Mutating a minibinder against a Paraburkholderia ACT domain

The binder covers an exposed strand edge, the helix beside it and the hydrophobic surface between them on an ACT domain-containing protein from Paraburkholderia. All structures and effects described here come from computation, with no experimental measurement behind them.

Target sequence: MAIHDHLTTTQIPVRFPDSRRELTVRAKIHGMRVAAVWQVLMSIAGDIENIRFATDQSQGYEEITISFAPTSFESLEAIVDRIKKIPWVADTVLC

Starting binder: MSITIKELLKELLEIESPDTIKFIIGMLAAFIAKKPPGSTFTIEFRGPDGKEITLTFNPGDIDKEELKEFLKLVEEREEEEEEEEEED

The predicted pose of the binder on its target:
């Protein structure tokens, strides 16, 4: 199976559709409006593999981290753009 | 999978808000509608006290009717909490 693996240095990938990525959404404590996040994520929810909910009392924020199976980067960019427009979102990071 | 979806969601209702649980139910419904049987979906919680809970599901562990039932349980718990507060 080793013959399958030399591709990563030759830029064969079509549009990076197979990259795993994480999206983190942060809001002030008690400011997270999960219904709004849900509405944005519904269109791509089938690609979600993990959701992590965390509260950071010391930093004063709540965060949701969503991990995606390999999926379209364009779809993720669209999701990020919609989330960044939500007024209560303090930070949005896509890795 | 170590426990049933109903058992997990009932435990989550003790430590998470109803809105968060509804979010999870919606994501699980979308997951089982689109993912092949071998896929997994994981939910992690880390509270302000550092307590962590991790839950992993397969599509075969989740039924759409079960998700509707879970949504009803969440709504019933919200109503029960409001009634208890009003009795104060």
């Amino acid at each position: 199976m080793a013959i399958h693996d030399h591709l990563t240095t030759t830029q064969i990938p079509v549009r990076f559709p197979d990259s795993r990525r994480e999206l983190t959404v942060r809001a002030k404590i008690h400011g997270m409006r999960v219904a709004a996040v849900w509405q944005v994520l519904m269109s791509i929810a089938g690609d979600i593999e993990n959701i992590r909910f965390a509260t950071d009392q010391s930093q004063g924020y709540e965060e949701i981290t969503i991990s995606f199976a390999p999926t379209s980067f364009e779809s993720l960019e669209a999701i990020v753009d919609r989330i960044k427009k939500i007024p209560w979102v303090a930070d949005t990071v896509l890795c | 999978m170590s426990i049933t979806i109903k058992e997990l969601l009932k435990e989550l209702l003790e430590i998470e808000s109803p809105d968060t649980i509804k979010f999870i139910i919606g994501m699980l419904a979308a997951f089982i509608a689109k993912k092949p049987p071998g896929s997994t979906f994981t939910i992690e919680f880390r509270g302000p006290d550092g307590k962590e809970i991790t839950l992993t599901f397969n599509p075969g562990d989740i039924d759409k009717e079960e998700l509707k039932e879970f949504l009803k349980l969440v709504e019933e718990r919200e109503e029960e909490e409001e009634e208890e507060e009003e009795e104060d």

The binder's first strand pairs with the target strand running from Glu49 to Thr55, while its second helix lies against the target's Val34, Trp38, Leu41, Ala45 and Phe53. Mutations are always in the binder, and each design is compared with the parent sequence, meaning the best one so far.

1. Arginine 46 to valine, in the first strand, leaves predicted affinity about the same. Valine keeps the packing on target Ala54 and the backbone hydrogen bond to Phe53, though the one to Thr55 goes. The long, charged side chain appears dispensable, and the parent sequence stays.

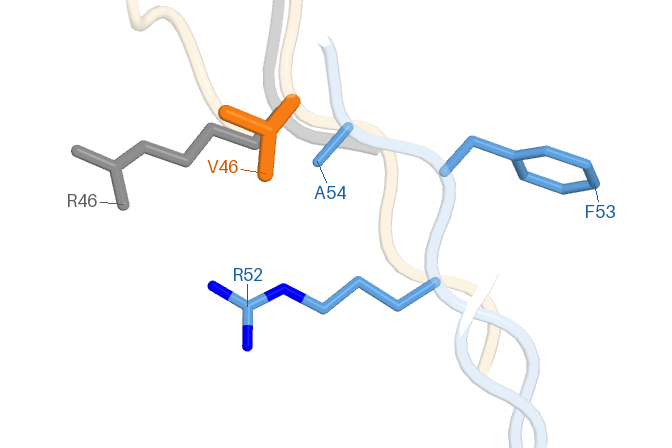
Arginine 46 to valine beside target Arg52, Phe53 and Ala54, with the old side chain gray, the new one orange and the target's residues blue. In every panel, a dashed line is a polar contact in that particular model; some don't hold up in repeat predictions, and the text doesn't count them.

2. With phenylalanine 23 to tyrosine, in the second helix, predicted affinity falls sharply. The phenylalanine sits among target Val34, Trp38, Leu41, Ile51 and Phe53, and the mutant cannot be placed reliably. Tyrosine adds only a hydroxyl, which probably finds neither room nor a hydrogen-bond partner in this greasy pocket.

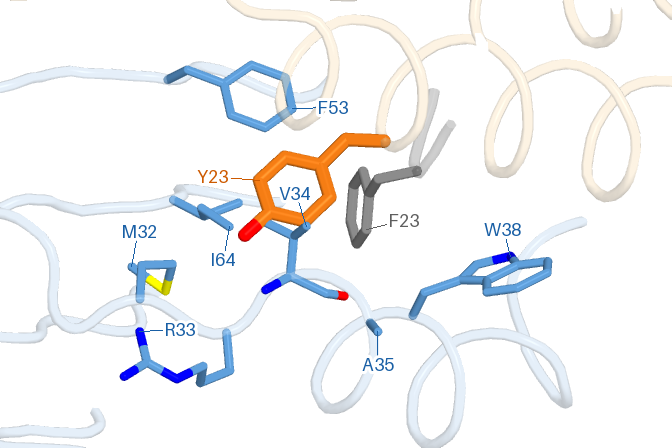
Phenylalanine 23 to tyrosine, overlaid on the parent's pose, near target Val34, Trp38 and Phe53.

3. This design combines phenylalanine 41 to tyrosine, glutamate 44 to aspartate, phenylalanine 45 to tyrosine and proline 48 to glutamate, and predicted affinity decreases greatly. In the parent, these residues line the first strand and the following loop, contacting the target from Ile48 to Gln57. No dependable binding mode emerges, and the loss cannot be assigned to any one mutation.

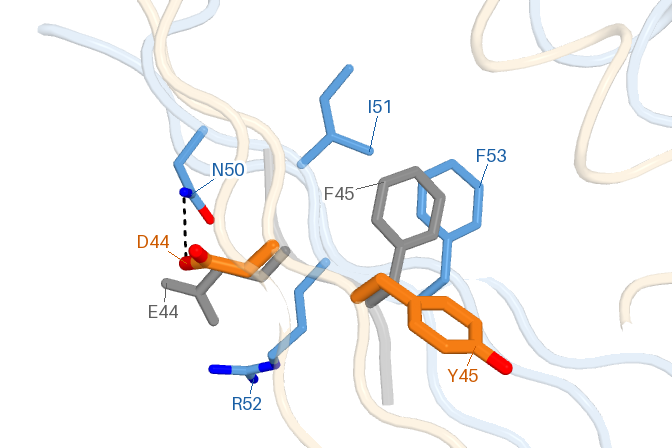
Glutamate 44 to aspartate and phenylalanine 45 to tyrosine along target Asn50 to Phe53.

4. Phenylalanine 45 to arginine makes predicted affinity fall. This strand residue normally rests against target Phe53, and the mutant's placement is uncertain. Trading a nonpolar ring for a flexible, charged chain likely spoils that hydrophobic contact.

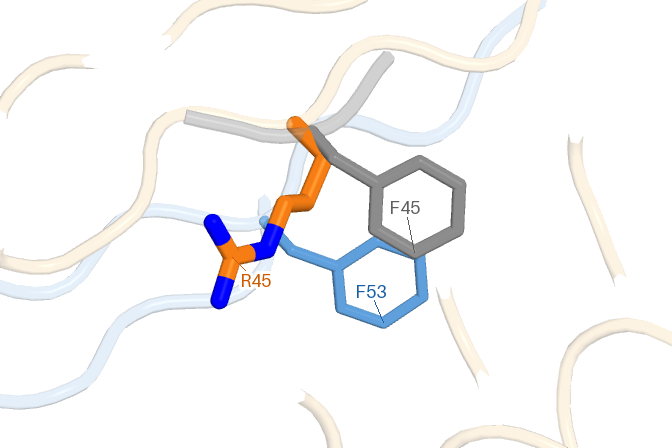
Phenylalanine 45 to arginine next to target Phe53.

5. Phenylalanine 23 to tryptophan, isoleucine 24 to valine, phenylalanine 41 to methionine and phenylalanine 45 to methionine together decrease predicted affinity. The original helix and strand residues cover the target's hydrophobic patch, and all but Phe41 touch target Phe53. The replacements are also hydrophobic, yet the complex is poorly defined, suggesting that shape matters as well.

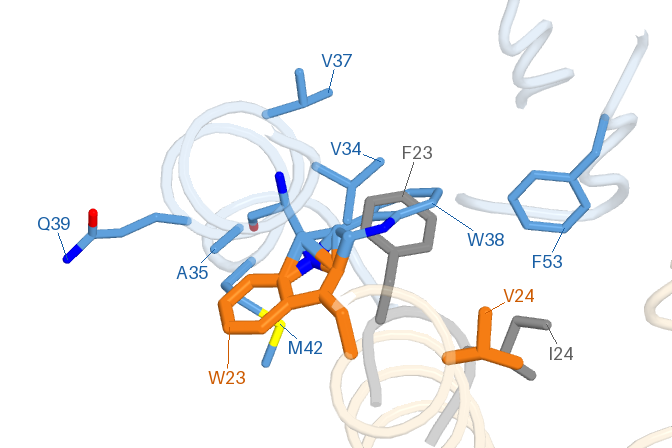
Phenylalanine 23 to tryptophan and isoleucine 24 to valine near target Val34, Trp38 and Phe53.

6. For threonine 20 to tyrosine, threonine 40 to histidine, isoleucine 43 to alanine and phenylalanine 45 to valine, predicted affinity falls steeply. Binder Thr20, Ile43 and Phe45 all meet target Phe53 in the parent, while Thr40, in a loop, only grazes target Glu49. Shrinking the strand residues may leave Phe53 poorly covered, but there is no trustworthy pose to check.

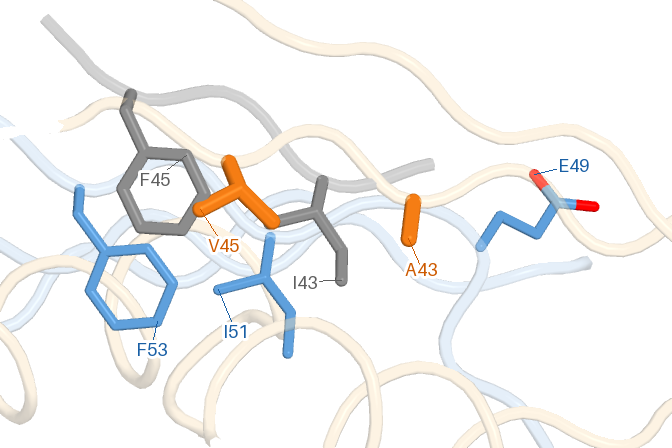
Isoleucine 43 to alanine and phenylalanine 45 to valine, overlaid on the parent's pose, facing target Glu49, Ile51 and Phe53.

7. Phenylalanine 23 to valine decreases predicted affinity. The binder no longer settles into a clear position, and valine is probably too short to bridge target Trp38 and Phe53 as the ring does. Taken with design 2, this points to a pocket that needs filling with a closely fitting nonpolar group.

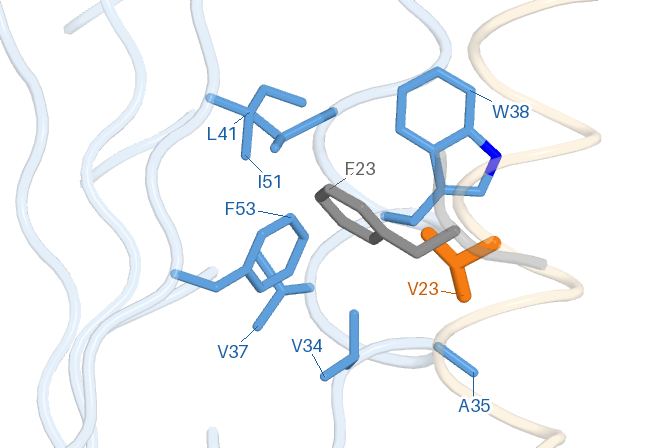
Phenylalanine 23 to valine among target Val34, Trp38, Leu41, Ile51 and Phe53.

8. Pairing aspartate 19 to tyrosine with isoleucine 43 to tryptophan brings a large decrease in predicted affinity. In the parent, Asp19 on the second helix skims target Val34, and Ile43 on the strand touches target Phe53. Either bulky ring could crowd the interface, but the modelled complex is too uncertain to say which.

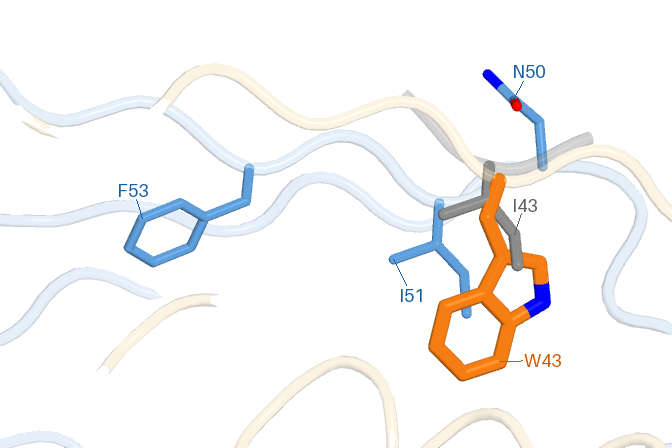
Isoleucine 43 to tryptophan beside target Asn50, Ile51 and Phe53.

9. With methionine 27 to leucine, in the second helix, predicted affinity rises sharply. Leucine keeps contact with target Trp38, Ala45 and Ile51 but gives up Leu41 and Ile48. Elsewhere, binder Ile43 reaches target Ile51, and binder Lys35 leaves target Asp47. The contacts alone do not explain the gain, though a shorter, less flexible side chain may seat the helix better. This becomes the parent sequence.

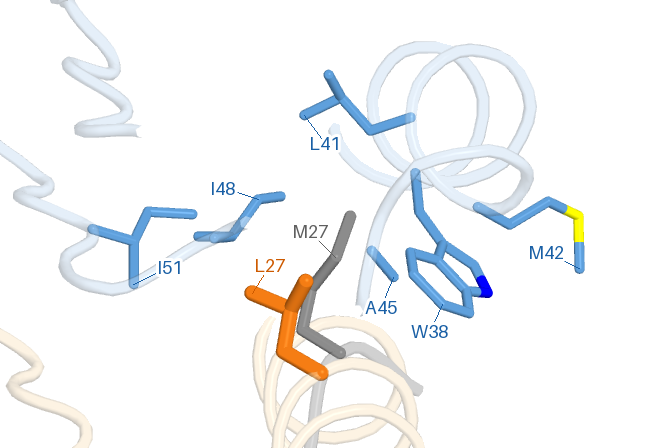
Methionine 27 to leucine near target Trp38, Leu41, Ala45, Ile48 and Ile51.

10. Isoleucine 3 to asparagine, phenylalanine 41 to leucine, glutamate 44 to serine and leucine 73 to glutamate jointly increase predicted affinity. Positions 3 and 73 make no lasting target contact. In the strand, the new leucine holds target Ile48 and Glu49 but not Ile51. Serine keeps the backbone bonds to target Ile51 and Phe53, while losing glutamate's hydrogen bond to Asn50 and its packing on Arg52. Binder Ile24 also slips off target Phe53. These losses leave the gain unexplained, and all four mutations carry forward.

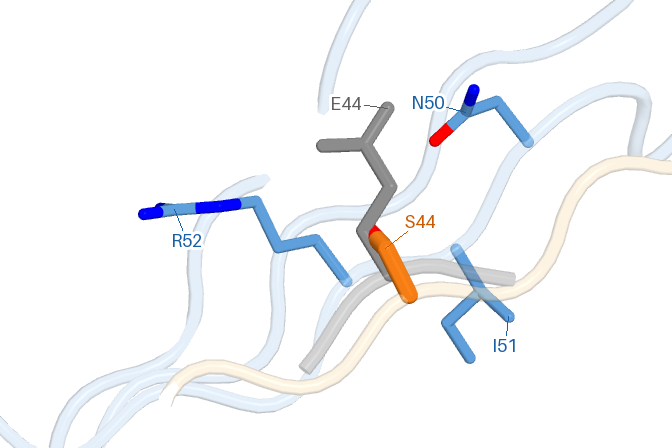
Glutamate 44 to serine across from target Asn50, Ile51 and Arg52.

11. Arginine 46 to valine, now on the updated parent, gives essentially unchanged predicted affinity. Valine preserves the backbone pairing and the packing on target Arg52 and Ala54, and binder Ser44 now touches Arg52 too. A positive charge near Arg52 is removed, but so is the salt bridge to it from binder Glu52, and these effects may cancel. The arginine stays.

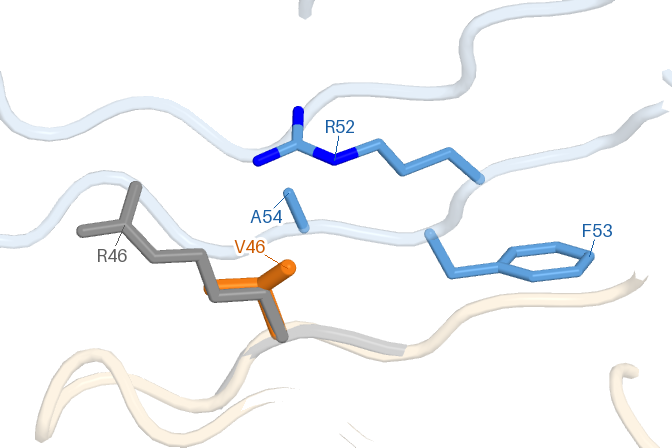
Arginine 46 to valine beside target Arg52, Phe53 and Ala54.

12. When phenylalanine 23 to alanine, leucine 41 to lysine, serine 44 to glycine and phenylalanine 45 to alanine are combined, predicted affinity falls a long way. The rings that flank target Phe53 are gone, a charge replaces the leucine against target Ile48, and glycine probably loosens the pairing strand. Any of these could contribute, and no convincing complex forms in the model.

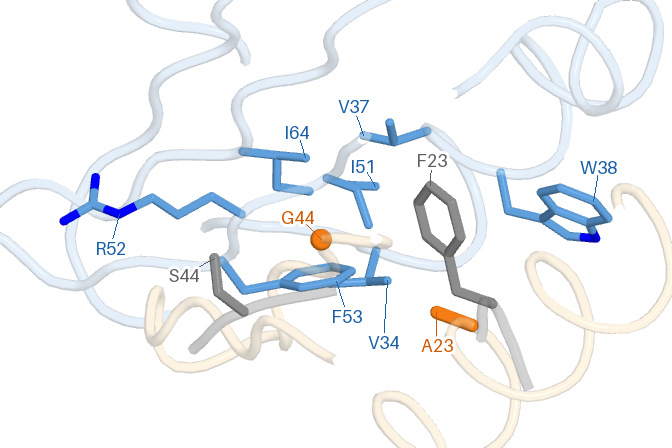
Phenylalanine 23 to alanine and serine 44 to glycine, overlaid on the parent's pose, near target Trp38, Ile51 and Phe53.

13. Phenylalanine 23 to arginine, isoleucine 24 to valine, alanine 30 to histidine and isoleucine 43 to leucine make predicted affinity decrease heavily. In the parent, Ala30 meets target Ala45, Ile43 meets target Ile51, and Ile24 has no persistent contact. A charge in the pocket that holds Phe23 is a plausible culprit, although it is not tested alone and the docking is unreliable.

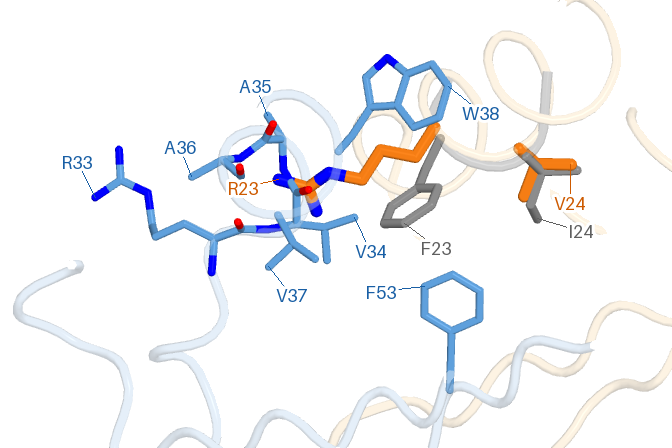
Phenylalanine 23 to arginine and isoleucine 24 to valine, overlaid on the parent's pose, near target Val34, Trp38 and Phe53.

14. The mutations here are phenylalanine 23 to methionine, glycine 26 to aspartate, leucine 27 to alanine and phenylalanine 45 to lysine, and predicted affinity falls substantially. Methionine loses target Val37, alanine loses Ile48 and Ile51, aspartate presses on Trp38, and lysine lies against Phe53. Binder Ile24 regains target Phe53, but Ile43, Arg46 and Pro48 each shed packing along the target strand. Thinner hydrophobic packing and charges beside aromatic rings probably share the blame.

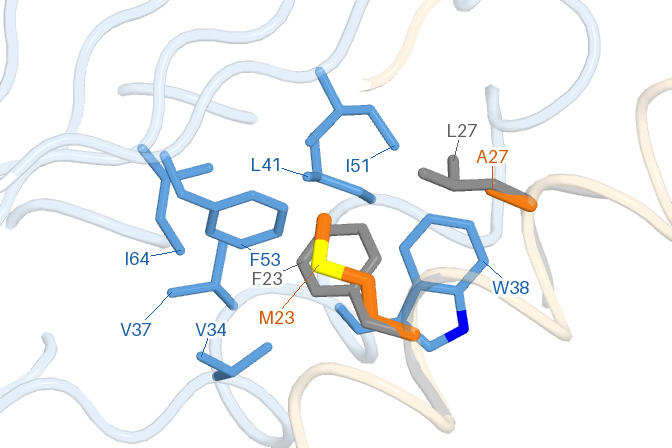
Phenylalanine 23 to methionine and leucine 27 to alanine among target Val37, Trp38, Ile51 and Phe53.

15. Glycine 26 to asparagine, in the second helix, has no clear effect on predicted affinity. Asparagine rests on target Trp38, which glycine scarcely reaches, and binder Ser44 picks up target Arg52. However, binder Leu27 lets go of Trp38, so this looks like an exchange of contacts. The parent sequence is kept.

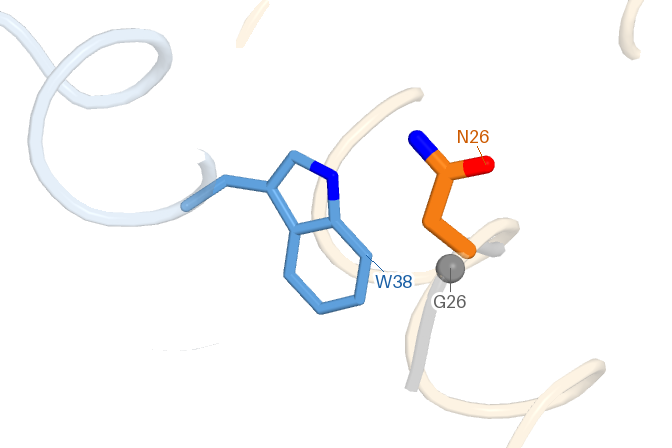
Glycine 26 to asparagine next to target Trp38.

16. With threonine 20 to isoleucine and alanine 30 to valine, both in the second helix, predicted affinity holds roughly steady. Isoleucine keeps target Phe53 and adds Val34, valine stays on Ala45, and binder Lys34 loses target Gly46. The extra nonpolar bulk seems tolerated, but the pair is not adopted.

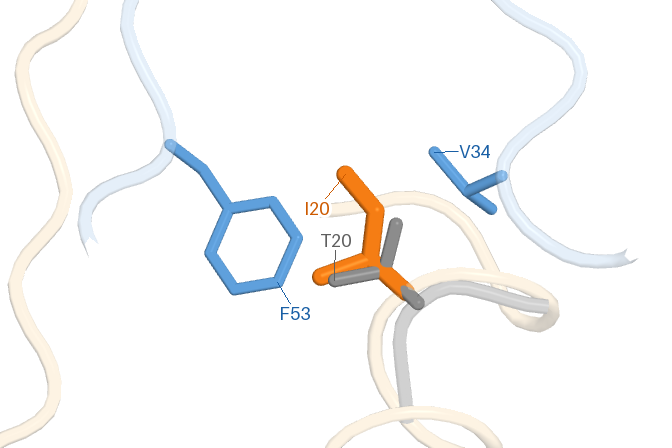
Threonine 20 to isoleucine near target Val34 and Phe53.

17. Phenylalanine 23 to tyrosine, lysine 34 to valine, phenylalanine 45 to leucine and glycine 47 to serine produce a steep fall in predicted affinity. Valine cannot form the salt bridge that binder Lys34 makes with target Asp47, and the other mutations alter residues near target Phe53 and Thr55. The binding mode is unresolved, and design 2 suggests the tyrosine could be enough to cause that.

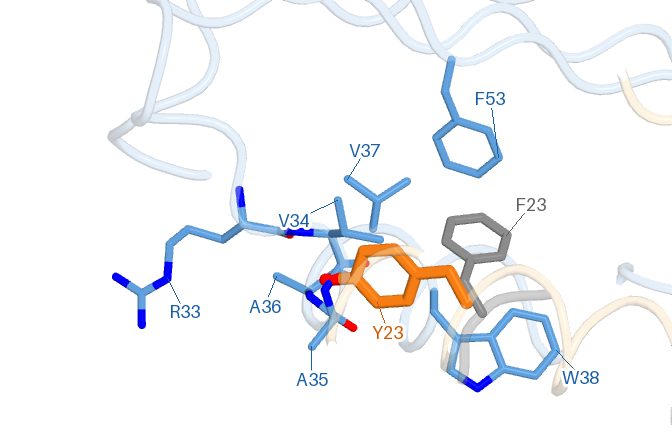
Phenylalanine 23 to tyrosine, overlaid on the parent's pose, near target Val34, Trp38 and Phe53.

18. Leucine 8 to isoleucine plus alanine 30 to valine makes predicted affinity rise. Position 8, in the first helix, stays clear of the target, and valine contacts target Ala45 as alanine does. Binder Leu27 loses target Trp38, and binder Lys34 loses target Gly46, so the contacts offer no clear reason. Neither mutation is tested alone, and the same valine is part of the neutral design 16. Both are kept.

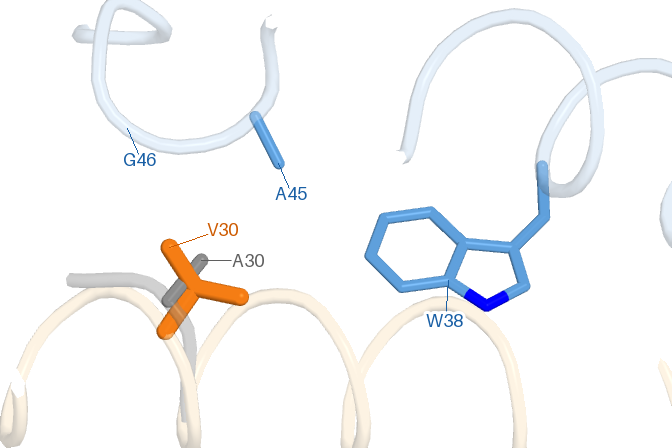
Alanine 30 to valine near target Trp38, Ala45 and Gly46.

Design 18 is the best overall, with a confidently modelled interface and a predicted affinity far above the start. It carries the mutations from designs 9, 10 and 18.

Final binder: MSNTIKEILKELLEIESPDTIKFIIGLLAVFIAKKPPGSTLTISFRGPDGKEITLTFNPGDIDKEELKEFLKEVEEREEEEEEEEEED

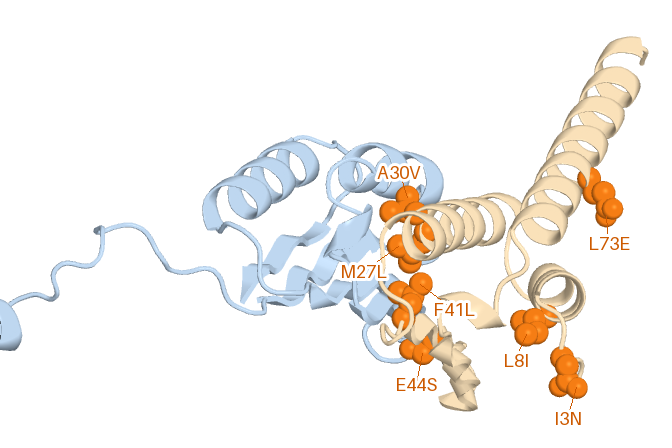
The final complex, with the target pale blue, the binder pale orange and side chains that differ from the start as orange spheres.

Against this target, the predictions favor a paired strand backed by closely fitted hydrophobic side chains. Binder positions 42, 44 and 46 supply backbone hydrogen bonds to the target's edge, and the latter two do not seem to need long, charged side chains. Phe23 anchors the pocket between target Trp38 and Phe53, Phe45 covers Phe53, and leucine is preferred to methionine at position 27. The best design also has aliphatic residues at 41 and 43, against target Ile48 and Ile51, and a small nonpolar one at 30, against Ala45, though these are never varied alone. Binder positions 20 and 26 appear more forgiving. The predictions argue against adding a hydroxyl or removing the ring at 23, putting a charge at 45, or reshaping several residues around target Phe53 at once.